Designing a minibinder against PemK

The target is the bacterial growth inhibitor PemK.

Target sequence: MRRGDLVTISLPGDFGKPRPALVIQSDQFIETATVSVLLMTGTLVDAPLIRMDIVPDTDNGLRKPSQIMVDKVMTVRRDKVGEAFGRLDDKTMVSVNRALALFLGFG

Starting binder sequence: QSPEVRFYRGLAETILELLESGKIRKRSDMETAARLFAAIMRRLEALGQLAAVREFRREFNRELRKFLAQ

Structure prediction before any mutation:
């Protein structure tokens, strides 16, 4: 599991449905009990400052047009994180980093 | 150029790319983008980057005029 991986996560109160999520935790934090992620969704909305459009491809493993939800940072126990099913490229991760910085007020 | 300056210039460029690509279509999103842009310009001014701020403001204003003209 590395930063930029797309994983499935299990959240309480959602009947155990797996949710896609993007790992945003630094690779240097390998022994934490939890992993920090951004939720992803196939329910698309026009909110370009907090939603990043991701087109399915063979590298990311998504099955339909999806969005990274820059405003939905979650901390999830490692045992609730499934195996990576895909990965975002470095160019996209630069865009994620900048979107997060804008949302989190580092500007 | 310092890493801090590079960081804030990158944020300004991200906002401008959203405007230039036509992804900001709603007035409320333009207003939020304008507030974010202004905050970044204040950071760059505090770091002495007056020439960069002048150039970024010209680009932002050009995109804002395009937005308002439609």
């Amino acid at each position: 599991m590395r930063r930029g991986d797309l994983v499935t996560i299990s959240l309480p109160g959602d009947f155990g449905k797996p949710r896609p999520a993007l790992v945003i935790q630094s690779d240097q934090f390998i022994e934490t009990a939890t992993v920090s992620v951004l939720l992803m969704t196939g329910t698309l909305v026009d909110a370009p400052l907090i939603r990043m459009d991701i087109v399915p491809d063979t590298d990311n493993g998504l099955r339909k047009p999806s969005q990274i939800m820059v405003d939905k940072v979650m901390t999830v126990r490692r045992d609730k994180v499934g195996e990576a099913f895909g990965r975002l490229d470095d160019k996209t991760m630069v865009s994620v980093n900048r979107a997060l910085a804008l949302f989190l007020g580092f500007g | 150029q310092s890493p801090e300056v590079r960081f804030y210039r990158g944020l300004a460029e991200t906002i401008l790319e959203l405007l230039e690509s036509g992804k900001i279509r709603k007035r409320s999103d333009m207003e939020t983008a304008a507030r974010l842009f202004a905050a970044i310009m204040r950071r760059l001014e505090a770091l002495g980057q007056l020439a960069a701020v002048r150039e970024f403001r010209r680009e932002f204003n050009r995109e804002l005029r395009k937005f308002l003209a439609q």

Every structure and outcome described here is a model's prediction, and none has been measured in an experiment.

What happens when binder Tyr8, in the first helix, is changed to Gln?

Result: The mutant outperforms the starting design in silico and becomes the current lead. Like tyrosine, glutamine hydrogen-bonds to the backbone of target Phe106 and rests against target Gly107. Elsewhere, binder Asp29 loses contact with target Pro48. These contacts do not explain the gain.

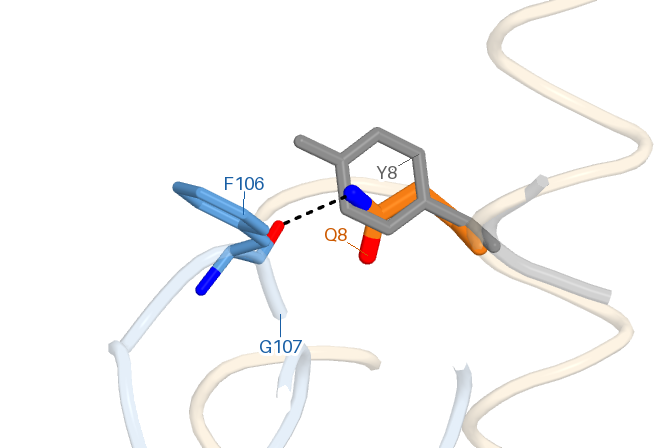
Tyr8 to Gln beside target Phe106 and Gly107, with the old side chain in gray, the new one in orange and target residues in blue. In every panel, a dashed line is a polar contact in that particular model; the description keeps to bonds found in a majority of the models.

How does Asp29 to Phe, in the binder's second helix, fare?

Result: Predicted affinity falls sharply, and the edit is dropped. Aspartate sits near the like charge of target Asp46, so a neutral replacement might seem helpful. With phenylalanine, however, the binder cannot be placed reliably on the target, leaving no contacts to interpret.

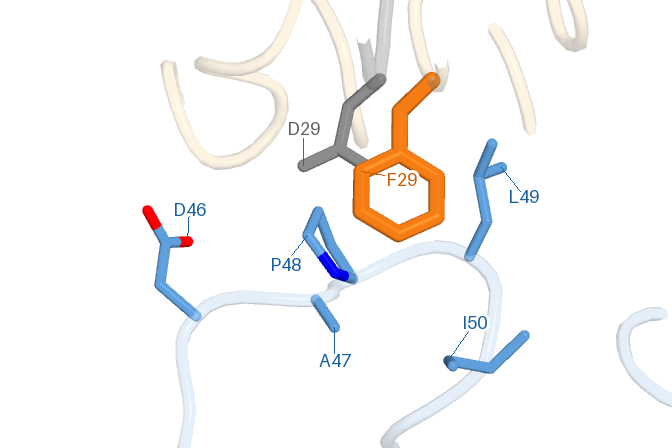
Asp29 to Phe, with the target stretch from Asp46 to Ile50.

What does Leu36 to Gln do in the binder's second helix?

Result: The edit is predicted to be tolerated, but brings no advantage and is not kept. Leucine's nonpolar contact with target Leu49 gives way to a hydrogen bond with the backbone of target Leu102, and binder Asp29 regains target Pro48. The gains may offset the loss.

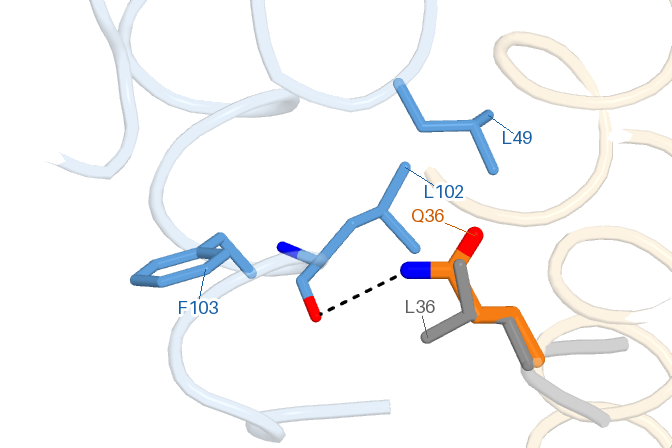
Leu36 to Gln among target Leu49, Leu102 and Phe103.

In the binder loop between those helices, what is the effect of Lys26 to Asn?

Result: This mutant is far inferior by the score, so Lys26 stays. Lysine lies against target Asp46 and hydrogen-bonds to its backbone, whereas the shorter asparagine finds no lasting partner. Binder Asp29 also leaves the vicinity of Asp46, binder Leu36 loses target Leu49, and binder Arg43 loses its hydrogen bond to target Gly107. The long, positive lysine may help hold the second helix in place from this acidic spot.

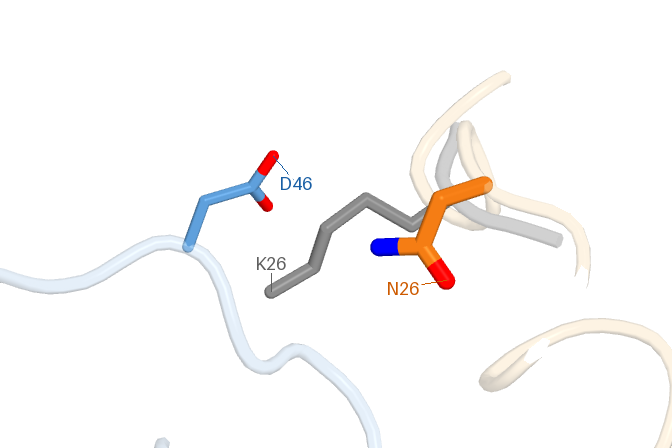
Lys26 to Asn next to target Asp46.

Does Arg43 to Lys, in the binder's second helix, make a difference?

Result: Predicted affinity is essentially unchanged, and the current lead keeps arginine. Both positive side chains hydrogen-bond to the backbones of target Phe106 and Gly107 and sit against Gly107, which probably accounts for the tie. Binder Asp29 regains target Pro48 without evident benefit.

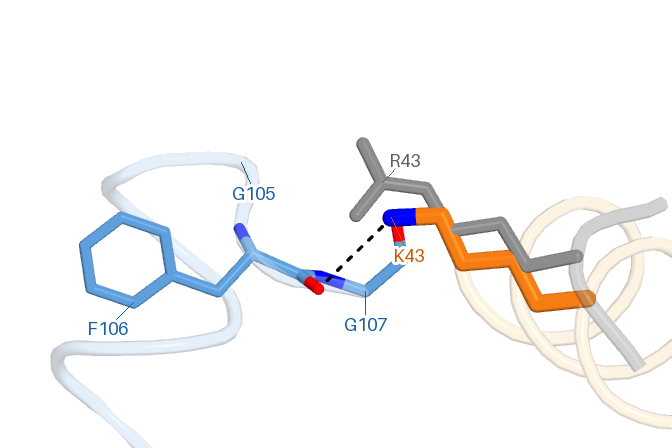
Arg43 to Lys near target Gly105, Phe106 and Gly107.

One turn back along that binder helix, how does Ile40 to His perform?

Result: The edit is predicted to be severely damaging and is discarded. Isoleucine contacts target Gly107, while histidine meets target Leu102 instead. Binder Gln8 loses its hydrogen bond to target Phe106, and binder Leu36 parts from target Leu49. The broad, polar ring may fit poorly enough to disturb both helices.

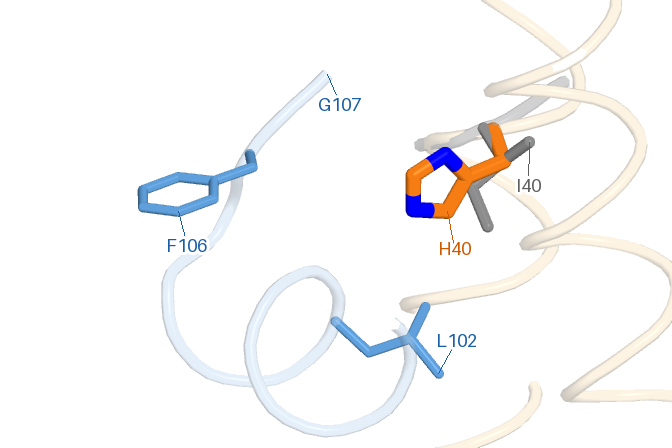
Ile40 to His with target Leu102, Phe106 and Gly107.

What follows from Ala33 to Phe, also in the binder's second helix?

Result: The mutant underperforms by a wide margin in silico, and Ala33 is retained. Alanine only grazes target Leu49. A large ring may have no room there, but the mutant yields no trustworthy bound structure to support that inference.

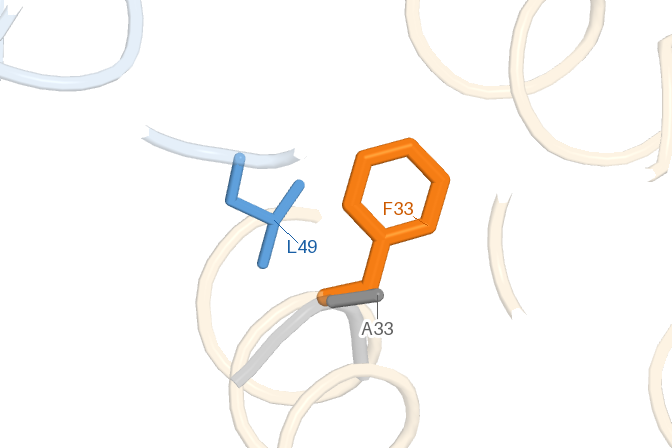
Ala33 to Phe, shown with target Leu49.

How does the binder respond to Thr14 to Tyr in its first helix?

Result: Predicted affinity rises, and this mutant becomes the current lead, carrying Gln8 and Tyr14. Threonine touches target Arg98 and Leu102, and tyrosine extends that footprint to target Ser95 and Ala99. Its ring plausibly helps by covering more of the target helix. Other shifts may contribute: binder Lys23 gains a salt bridge with target Asp53 and binder Asp29 regains target Pro48, although binder Arg43 loses its hydrogen bond to target Gly107.

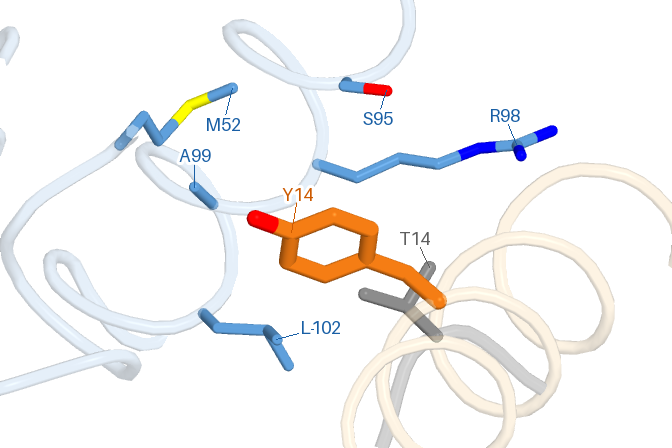
Thr14 to Tyr amid target Met52, Ser95, Arg98, Ala99 and Leu102.

What about Leu18 to Asp, a turn further along the same binder helix?

Result: By the score, the mutant is far inferior to the current lead, and it is set aside. Either residue makes only glancing contact with target Pro48 and Leu49. Binder Ile24 now reaches that pair, but binder Asp29 loses Pro48 and binder Leu36 loses Leu49. A charge beside this nonpolar patch is probably costly, and leucine may also support the binder's own fold.

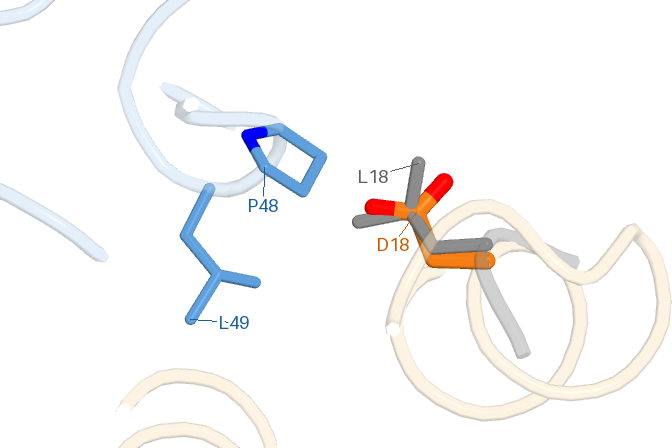
Leu18 to Asp near target Pro48 and Leu49.

What is the outcome of Tyr14 to Val in the binder's first helix?

Result: Predicted affinity falls steeply, so Tyr14 remains. Valine keeps target Arg98 and Leu102 but, like the original threonine, misses target Ser95 and Ala99. The salt bridge from binder Lys23 to target Asp53 also disappears. Together, the variants suggest that this position needs reach, and that nonpolar character alone is insufficient.

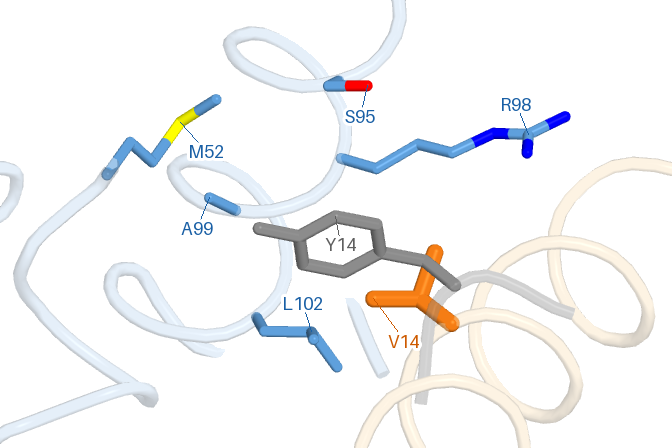
Tyr14 to Val with target Met52, Ser95, Arg98, Ala99 and Leu102.

With Tyr14 in the binder, how does Arg43 to Lys in the second helix fare?

Result: The edit is now predicted to be advantageous and joins Gln8 and Tyr14 in the current lead. Here both arginine and lysine simply rest against target Gly107. The gain may arise elsewhere, as the backbone of binder Gly10 forms a hydrogen bond with target Arg98 and binder Lys26 settles against target Asp46. An edit that is neutral in one sequence can help in another.

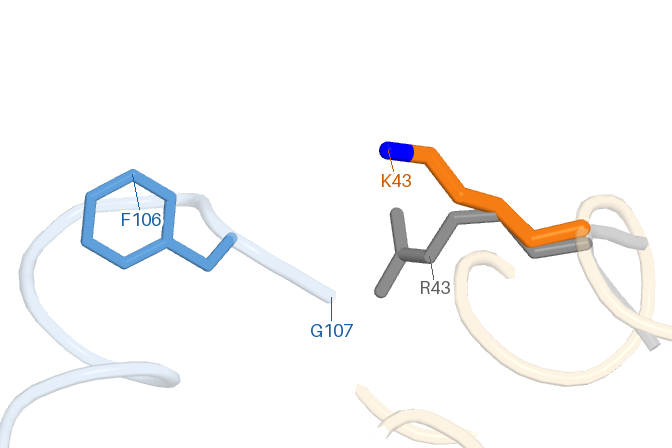
Arg43 to Lys beside target Phe106 and Gly107.

What does adding a side chain to the binder's first helix, with Gly10 to Asn, do?

Result: In silico the mutant underperforms, and it is not carried forward. Glycine's backbone hydrogen bond to target Arg98 is lost, and asparagine only brushes that residue. Binder Glu17 gains a salt bridge to Arg98, while target Ala101 contacts binder Leu11 in place of binder Phe7. The new contacts apparently fail to make up for the old ones.

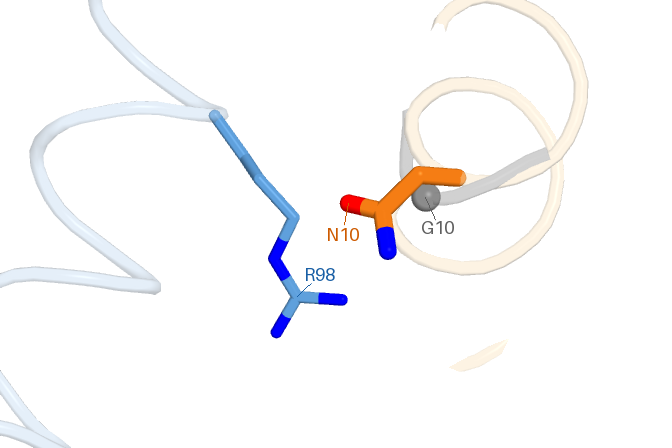
Gly10 to Asn next to target Arg98.

And Gly10 to Tyr, at the same binder position?

Result: This edit is predicted to be highly damaging, so glycine stays. Tyrosine lies against target Val94 and Arg98, and binder Ile24 reaches target Pro48. As with asparagine, the backbone hydrogen bond goes, binder Glu17 pairs with Arg98, and target Ala101 passes from binder Phe7 to Leu11. A side chain here may keep the helix from seating closely, with greater bulk costing more.

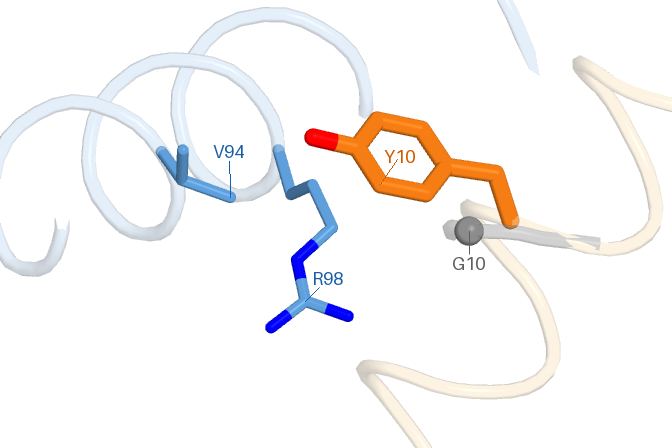
Gly10 to Tyr with target Val94 and Arg98.

How does the neighboring binder edit, Leu11 to Phe, compare with the current lead?

Result: It is inferior by the score, and Leu11 is kept. Leucine contacts target Arg98 and Leu102, to which phenylalanine adds target Ala101, Phe106 and Gly107. However, binder Phe7 loses Ala101 and Phe106, and binder Gly10 loses its hydrogen bond to Arg98. The larger ring seems to win its contacts by displacing its neighbors.

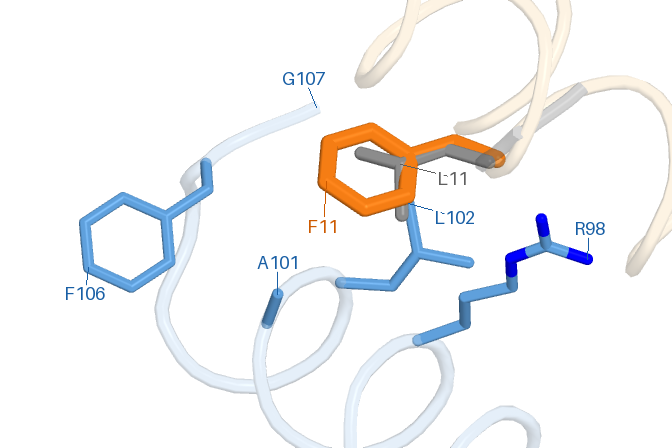
Leu11 to Phe among target Arg98, Ala101, Leu102, Phe106 and Gly107.

What comes of Ile40 to Thr in the binder's second helix?

Result: The mutant is about level with the current lead in silico and does not replace it. Isoleucine's contact with target Gly107 dwindles to a light touch on Gly107 and target Leu102, while binder Ile24 gains target Pro48 and Leu49. Since threonine is also polar, histidine's penalty may owe more to size or shape than to polarity.

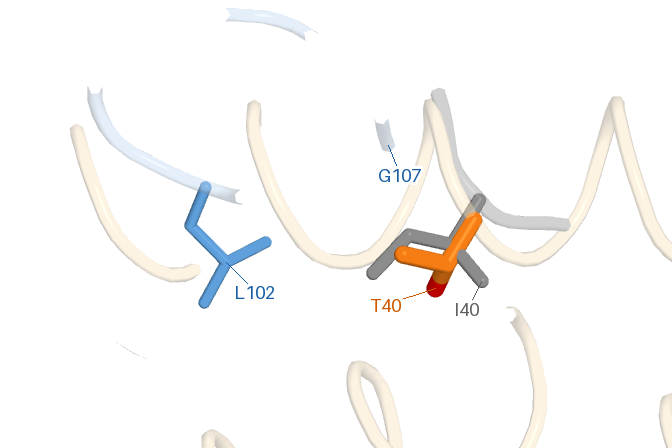
Ile40 to Thr near target Leu102 and Gly107.

What is the effect of Gln8 to Arg in the binder's first helix?

Result: Predicted affinity holds roughly steady, and Gln8 stays. Arginine gives up the hydrogen bond to target Phe106 and merely skims that residue and target Gly107. Binder Ile40 loses Gly107 as well. The hydrogen bond from position 8 therefore appears dispensable.

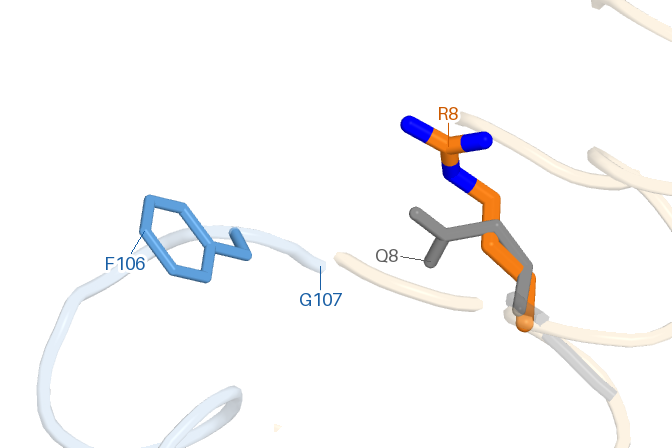
Gln8 to Arg beside target Phe106 and Gly107.

Does Ile15 to Leu, also in the binder's first helix, change the prediction?

Result: The edit is predicted to be tolerated, with no real gain, and the current lead keeps Ile15. Both side chains sit against target Leu102, suggesting that this nonpolar contact accepts either branching pattern.

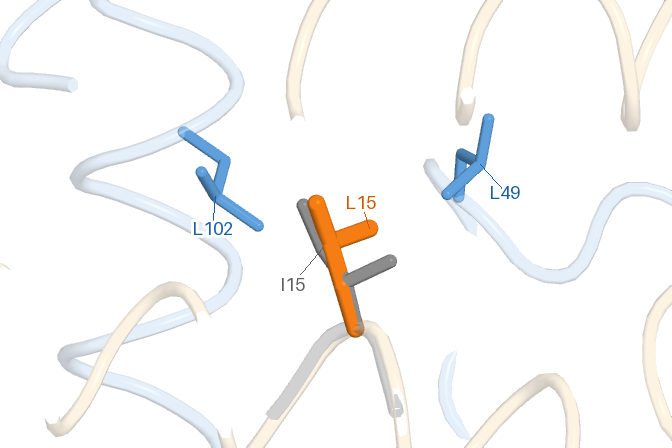
Ile15 to Leu with target Leu49 and Leu102.

The best design overall combines Tyr8 to Gln, Thr14 to Tyr and Arg43 to Lys. It is far superior to the starting design by the score, and its interface is predicted with confidence.

Final binder sequence: QSPEVRFQRGLAEYILELLESGKIRKRSDMETAARLFAAIMRKLEALGQLAAVREFRREFNRELRKFLAQ

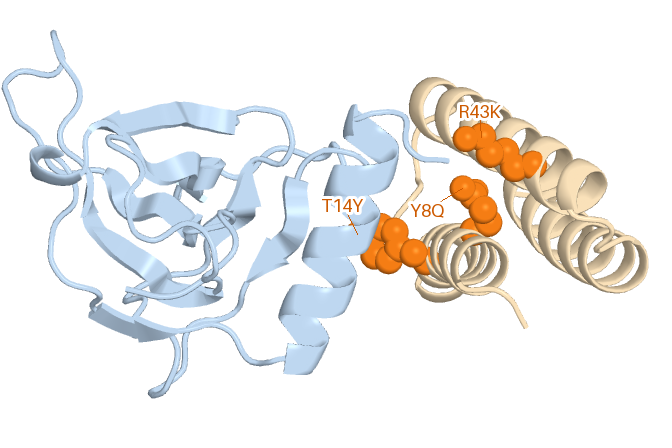
The final complex, with the target in pale blue, the binder in pale orange and side chains that differ from the start as orange spheres.

Along the target surface from Ser95 to Phe106, the predictions favor a closely fitted first binder helix: a large aromatic tyrosine at 14, glycine at 10, leucine at 11 leaving room for Phe7, and isoleucine or leucine at 15. At the target loop from Asp46 to Leu49, they favor the binder's long, positive Lys26, nonpolar Leu18 and small Ala33, with aspartate preferred to phenylalanine at 29. Binder Lys23 and Arg25 add modelled salt bridges to target Asp53 and Asp46, respectively, though no edit tests them directly.

Other binder positions allow more choice in the predictions: glutamine or arginine at 8, leucine or glutamine at 36, and isoleucine or threonine at 40. Lysine is favored at 43 once Tyr14 is present. The predictions argue against bulky rings at binder positions 10, 11, 29, 33 and 40, a negative charge at 18, and shorter side chains at 14 or 26. Added contacts appear to help most when they leave the neighboring packing intact.